A small hydrophobic patch ringed by acids, amides and exposed loop backbone poses a double problem: a binder must cover the nonpolar surface while satisfying the polar groups around it. This site belongs to peptide-methionine (R)-S-oxide reductase from unclassified Candidatus Saccharibacteria, and the binder is a nanobody, numbered sequentially rather than by an antibody scheme. All structures and binding effects here are computed, and none has been tested experimentally.

Target sequence: MNNNLSPRQKYILEDAGTELPGSGQLLHVDKTGVYHCAKCDTPLFLSSSKYDSSTPGLIGWPSFDQAIQDSVEFREDKSLGQLRTEVICKQCGGHLGHVFAANDSSTGQHFCINSAGLCFEGQDGERIDG

Starting nanobody: QVQLQESGGGLVQAGGSLRLSCAASGGTASRYDMGWFRQAPGKEREFVAASSRVSGRTYYADSVRGRFTISRDNAKNTVYLEMNSLKPEDTAVYYCAAFVILNRGGRPEPVAHFWGQGTQVTVSS

Co-folded model of the target and the binder:
């Protein structure tokens, strides 16, 4: 459990906020590796599942076509009169983003994830905060 | 930095048994599932067995199911592979791996992130 979260990380993971589109450091990372929960360091997404969104309204956030098995939980989100599916880290309960049905992914799913909820770890051990 | 250290390989007669060990240390190693892959000469590296850290589930390749058993010692951060009823076809370099599992249409797919150096297992007839 990371007890030194930045205010930006807390806004996402603990307060269920959404970062501004295009603002996240991991948005355009194309390195091979694993995206971890920034709060508890649980592996959540593989780089091979990451893609560039072409879906209007979902451009500007890290996008994935699937999560690592047993890494996330889903929760109904009825905010603003819309039904969405929230994605949370199963280990620590941190808010990550939402999952949608999508035509632009190979699995038919679009995980739209806040960069600040993630930390990237390369195969060489390099880490990049979200 | 994550380090994976295998031990227990060697030469054994067909029908025999071996126990491999893999100790994991450093970095994020404790956040990954652990397991074994193997590579025979002239073949691609193939999945053998895995132990899920979170769920405790075990996974086996069809070719070893019923003969090999994976187990984990959480206190030592170590996984073991007990290999019984060994066949010449089991001859390979066995690699410990730290990995995650994707669930492609209900079929688990292990994807390794960190690898050990490998330990040779040779099964003579």
């Amino acid at each position: 459990m990371n007890n030194n979260l930045s205010p930006r990380q807390k806004y996402i993971l603990e307060d269920a906020g959404t970062e501004l589109p295009g603002s996240g450091q991991l948005l355009h990372v194309d390195k091979t590796g694993v995206y971890h929960c920034a709060k508890c360091d649980t592996p959540l997404f593989l780089s091979s599942s990451k893609y560039d969104s072409s879906t209007p309204g979902l451009i500007g956030w890290p996008s994935f076509d699937q999560a690592i098995q047993d890494s996330v939980e889903f929760r109904e989100d009825k905010s603003l009169g819309q039904l969405r599916t929230e994605v949370i880290c199963k280990q620590c309960g941190g808010h990550l983003g939402h999952v949608f049905a999508a035509n632009d992914s190979s699995t038919g799913q679009h995980f739209c994830i806040n960069s600040a909820g993630l930390c990237f770890e390369g195969q060489d051990g390099e880490r990049i905060d979200g | 930095q994550v380090q994976l250290q295998e031990s227990g390989g060697g030469l054994v007669q067909a029908g025999g048994s071996l126990r491999l060990s893999c100790a994991a240390s450093g970095g994020t190693a404790s956040r990954y599932d652990m397991g074994w892959f193997r590579q025979a000469p002239g073949k691609e590296r193939e999945f053998v067995a895995a132990s899920s850290r979170v769920s405790g589930r075990t996974y086996y390749a069809d070719s070893v199911r019923g003969r090999f058993t994976i187990s984990r010692d959480n206190a030592k951060n170590t996984v073991y592979l007990e290999m019984n009823s060994l066949k010449p076809e089991d001859t390979a370099v066995y690699y410990c791996a730290a990995f995650v599992i994707l669930n492609r249409g209900g079929r688990p797919e292990p994807v390794a992130h960190f690898w050990g150096q490998g330990t040779q297992v040779t099964v003579s007839s």

The starting nanobody is the first incumbent, the design that each variant modifies and is compared with until a better one replaces it. Its CDR1 residues Thr28, Arg31 and Tyr32 meet the target around His36, Cys40, Asp41, Pro43 and Glu121. In CDR3, Val100, Leu102 and Val111 cover target Leu46, Ile101 pairs backbones with target Gln69, and His113 and Phe114 lie along target Glu121 to Gln123.

With p.Val100Ser, p.Leu102Pro and p.Pro108Phe, predicted affinity stands far below that of the incumbent. No reliable pose emerges. Binder Val100 and Leu102 normally cover target Leu46 and Ile68, so lost nonpolar surface or proline's backbone constraint may be responsible.

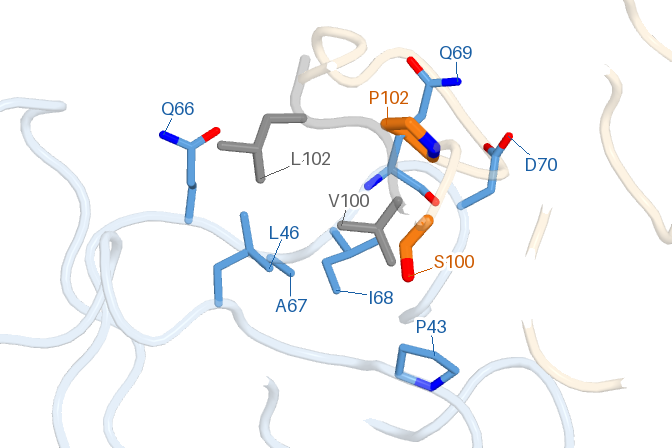
Binder p.Leu102Pro and p.Val100Ser are overlaid on the earlier pose, old side chains gray and new ones orange, with target residues including Pro43, Leu46 and Ile68 in blue. Dashes in these pictures mark polar contacts in a single prediction; the discussion ignores those that don't recur across predictions.

The mutation p.Leu102Ile improves predicted binding, and this variant becomes the incumbent. Leucine contacts target Leu46, Gln66 and Ile68, whereas isoleucine keeps Leu46 and Gln66. The contacts do not explain the gain, though beta branching may steady the loop.

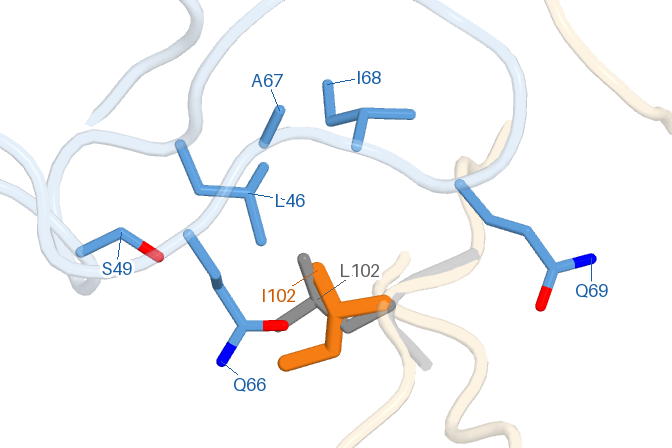
Binder p.Leu102Ile is shown beside target Leu46, Gln66 and Ile68.

For p.Thr28Ser, p.Tyr32Ile and p.Arg104Lys, the direction of predicted binding is steeply downward. The variant cannot be placed with confidence. In the incumbent, Thr28 hydrogen-bonds to target Glu121 and Tyr32 to target His36, while Arg104 has no stable partner, making the CDR1 mutations the likelier cause.

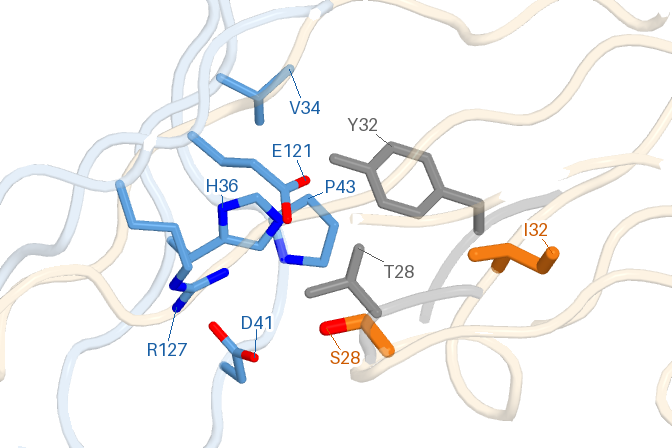
Binder p.Thr28Ser and p.Tyr32Ile are overlaid on the earlier pose near target His36, Pro43 and Glu121.

My read on p.Arg31Lys, p.Phe99Val and p.His113Gln is a large gain in predicted affinity, and all three carry forward. Binder Lys31 preserves arginine's contacts, including the hydrogen bond to the target Cys40 backbone, and neither residue at position 99 steadily touches the target. Binder Gln113, like histidine, rests against target Gly33, Val34 and Gln123, but its hydrogen bond to Glu121 now goes to the backbone.

Elsewhere, binder Tyr32 and Tyr59 gain hydrogen bonds to target Glu121 and Gln69 respectively, Phe114 reaches target Gln123, and Val100 leaves target Pro43. A better polar network may explain the gain, but no single mutation can take the credit.

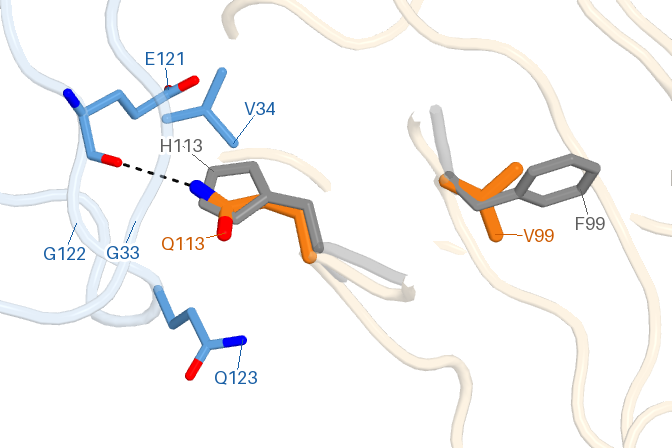
Binder p.His113Gln and p.Phe99Val are shown with target Gly33, Val34, Glu121 and Gln123.

The combination p.Ser52His, p.Ile102Leu and p.Gln113His is predicted to be affinity-reducing. His52 in CDR2 only grazes target Gln69 and Asp70, much as serine grazes Asp70. Binder Leu102 adds target Gln66 and Ile68 to the incumbent's Leu46 contact, and His113 trades the bond to the target Glu121 backbone for other bonds to Glu121 and Gln123. Added contacts evidently need not help, and undoing the favorable isoleucine probably contributes.

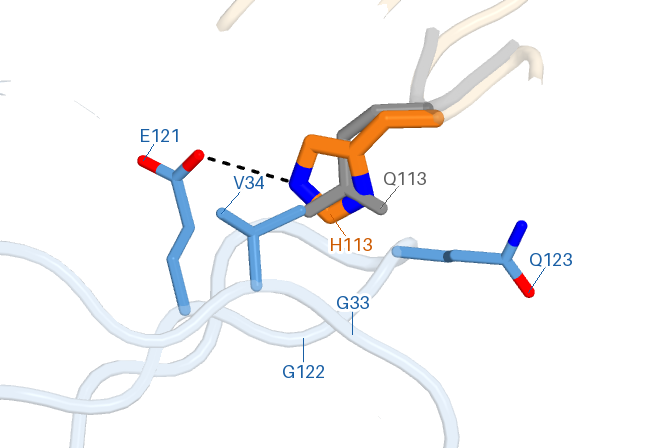
Binder p.Gln113His is shown among target Gly33, Val34 and Glu121 to Gln123.

After p.Phe114Leu, computed affinity stands far below the incumbent's. The phenyl ring lies against target Glu121 and Gln123, while leucine makes no lasting contact. Binder Thr28 and Lys31 lose their hydrogen bonds to target Glu121 and Cys40. A new Lys31 salt bridge to target Asp41 and an Arg53 bond to target Gln91 do not compensate. The ring may help hold CDR1 in register.

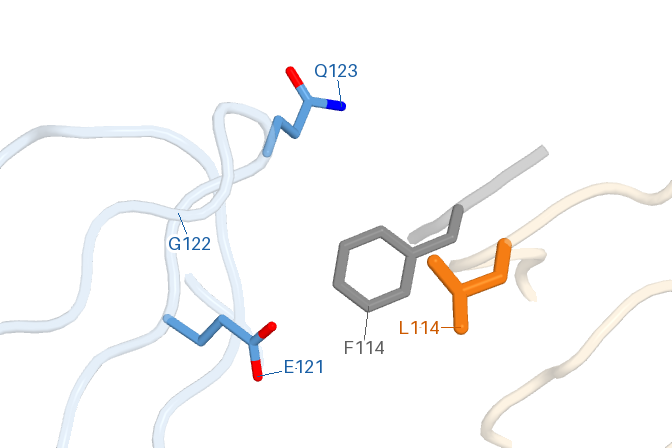
Binder p.Phe114Leu is shown beside target Glu121, Gly122 and Gln123.

Together, p.Tyr32Asn, p.Pro108Leu and p.Gln113Asp greatly weaken modeled binding. The nanobody adopts a different pose: Asn32 loses tyrosine's hold on target His36, Pro43 and Glu121, Leu108 loses proline's faint contact with target Gln69, and Asp113 bonds to target Ser48 instead. An acid may be unwelcome beside target Glu121.

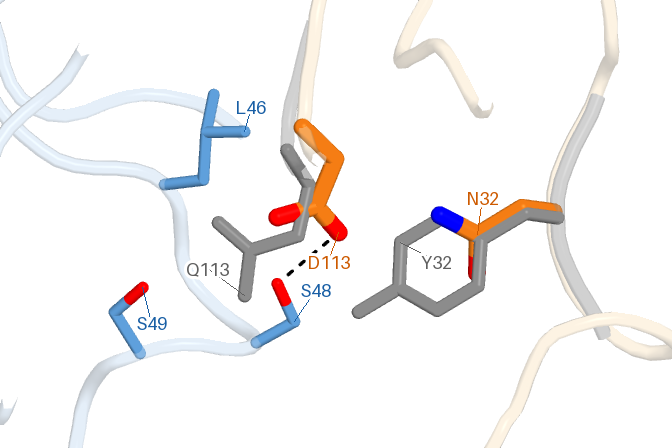
Binder p.Gln113Asp and p.Tyr32Asn appear with target Leu46, Ser48 and Ser49, the old binder overlaid on the new pose.

For p.Tyr59Lys, predicted binding moves sharply downward. This CDR2 tyrosine hydrogen-bonds to target Gln69, whereas lysine finds no steady partner. The binder's N-terminus picks up target Glu121 and Gly125, but its Thr28 and Lys31 lose their hydrogen bonds, suggesting that the tyrosine helps orient the whole nanobody.

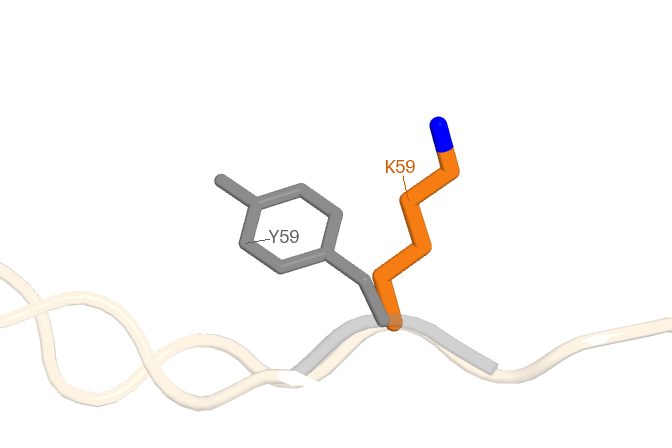
Binder p.Tyr59Lys is shown with the old binder overlaid on the new pose.

I read p.Tyr32Phe, p.Val111Ser and p.Gln113Tyr as a large loss in predicted affinity. No dependable pose results. The binder gives up the hydroxyl that bonds to target His36 and Glu121, nonpolar cover for target Leu46, and the amide near the target Glu121 backbone. Any of these could matter.

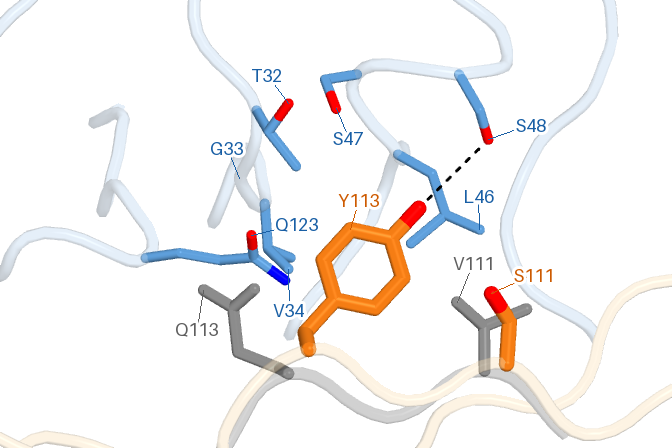
Binder p.Gln113Tyr and p.Val111Ser are shown with target Val34, Leu46, Ser48 and Gln123.

The set p.Asn103Thr, p.Pro108Val and p.Phe114Leu is computed to be strongly affinity-reducing. Binder Thr103 keeps the main-chain bond to target Gln66, and Val108 still brushes target Gln69. Leu114 again loses target Glu121 and Gln123, and although binder Arg53 gains target Gln91, Thr28 and Tyr32 stop bonding to target Glu121. Given its effect alone, p.Phe114Leu is probably sufficient explanation.

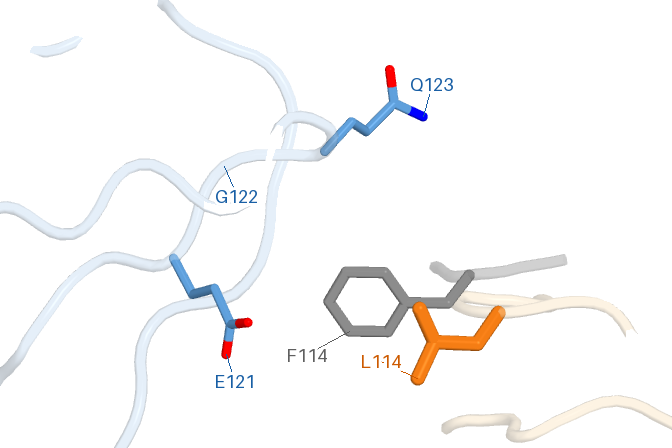
Binder p.Phe114Leu is shown in this variant with target Glu121 to Gln123.

With p.Ser55Gly, p.Tyr59Phe and p.Phe114Val, expected affinity falls far below the incumbent's. The pose is unresolved. Binder Ser55 only skims target Asp70, so likelier causes are the missing hydroxyl for target Gln69 and the missing ring against target Glu121 and Gln123.

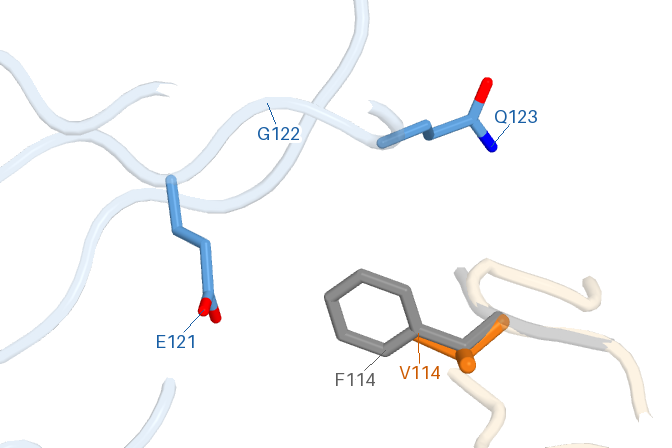
Binder p.Phe114Val is overlaid on the earlier pose beside target Glu121 to Gln123.

Combining p.Lys31Arg, p.Tyr32His and p.Val100Glu severely weakens predicted binding. No convincing placement appears. Arginine already serves at binder position 31 in earlier incumbents. More plausibly, histidine cannot bridge target His36 and Glu121 as tyrosine does, or glutamate pays for burying charge against target Leu46 and Ile68.

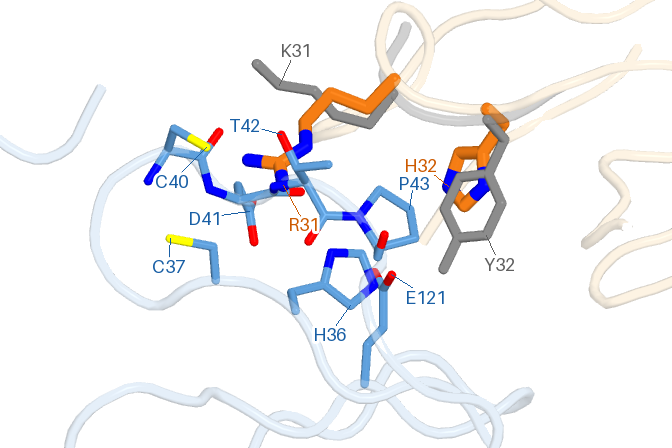
Binder p.Lys31Arg and p.Tyr32His are overlaid on the earlier pose near target His36, Cys40, Asp41 and Glu121.

For p.Ile102Arg, p.Ala112Ser and p.Phe114Asn, the direction of modeled binding is far downward. Without a trustworthy pose, the reasons are conjecture. Serine could keep alanine's main-chain bond to target Gln123, but arginine brings charge to target Leu46, and asparagine removes the ring beside target Glu121.

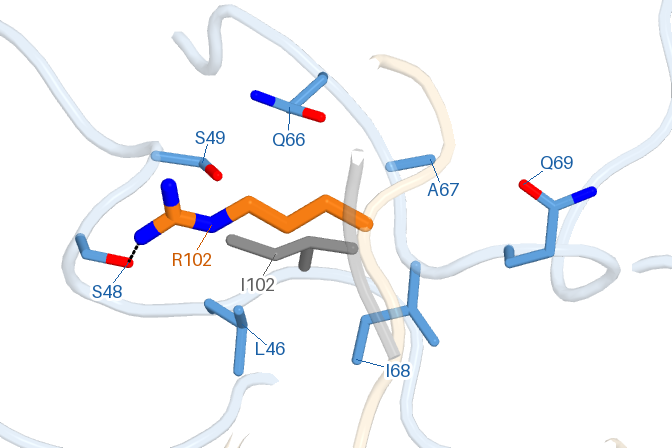
Binder p.Ile102Arg is shown near target Leu46, Gln66 and Ile68.

My read on p.Val111Arg, p.Ala112Thr and p.Phe114Met is a large drop in computed affinity. Binder Arg111 keeps target Leu46 and adds a bond to target Ser48, but Thr112 and Met114 disengage from the target around Gln123. The pose shifts, and binder Thr28 and Lys31 lose their hydrogen bonds, echoing p.Phe114Leu alone.

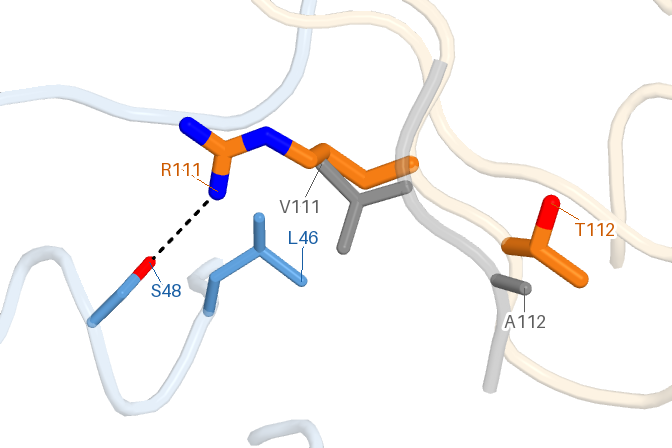
Binder p.Val111Arg and p.Ala112Thr are shown with target Leu46 and Ser48.

The mutation p.Val100Ile is predicted to be strongly affinity-reducing. Isoleucine keeps target Leu46 and Ile68 and also reaches Pro43. However, binder Tyr32 loses that proline, and both Tyr59 and the Ile101 backbone lose their bonds to target Gln69. One extra carbon seems enough to wedge neighboring contacts apart.

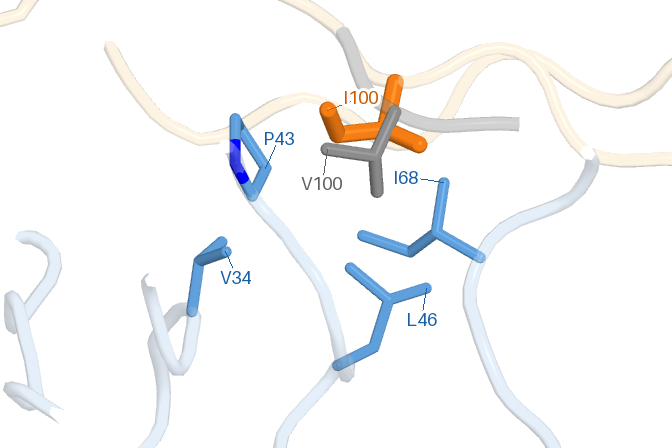
Binder p.Val100Ile is shown among target Val34, Pro43, Leu46 and Ile68.

The best design overall carries p.Arg31Lys, p.Phe99Val, p.Leu102Ile and p.His113Gln. Its interface is modeled with confidence, and its predicted binding is far better than the starting nanobody's.

Final sequence: QVQLQESGGGLVQAGGSLRLSCAASGGTASKYDMGWFRQAPGKEREFVAASSRVSGRTYYADSVRGRFTISRDNAKNTVYLEMNSLKPEDTAVYYCAAVVIINRGGRPEPVAQFWGQGTQVTVSS

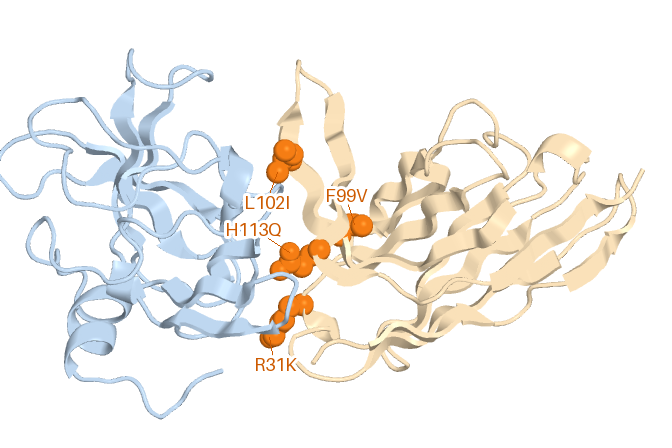
The final complex shows the target in pale blue and the binder in pale orange, with side chains that differ from the start as orange spheres.

The predictions favor compact nonpolar side chains over target Leu46 and Ile68: valine at binder position 100, isoleucine over leucine at 102 and, less certainly, valine at 111. They also favor the binder's Phe114 ring against target Glu121 and Gln123, and its Tyr59 hydroxyl at target Gln69, each supported by a single mutation. Evidence from combinations alone points to binder Thr28, Tyr32 and Gln113 as neutral hydrogen-bonding partners for target Glu121, with Lys31 beside target Cys40 and Asp41. Main-chain bonds from binder positions 101, 103 and 112 to target Gln69, Gln66 and Gln123 complete the interface.

The predictions argue against extra bulk at binder position 100, nonaromatic residues at 114 and, more tentatively, charge over the hydrophobic patch or removal of either interface tyrosine's hydroxyl. They do not favor a new contact that comes at the cost of the CDR1 hydrogen bonds or the backbone pairing with target Gln69.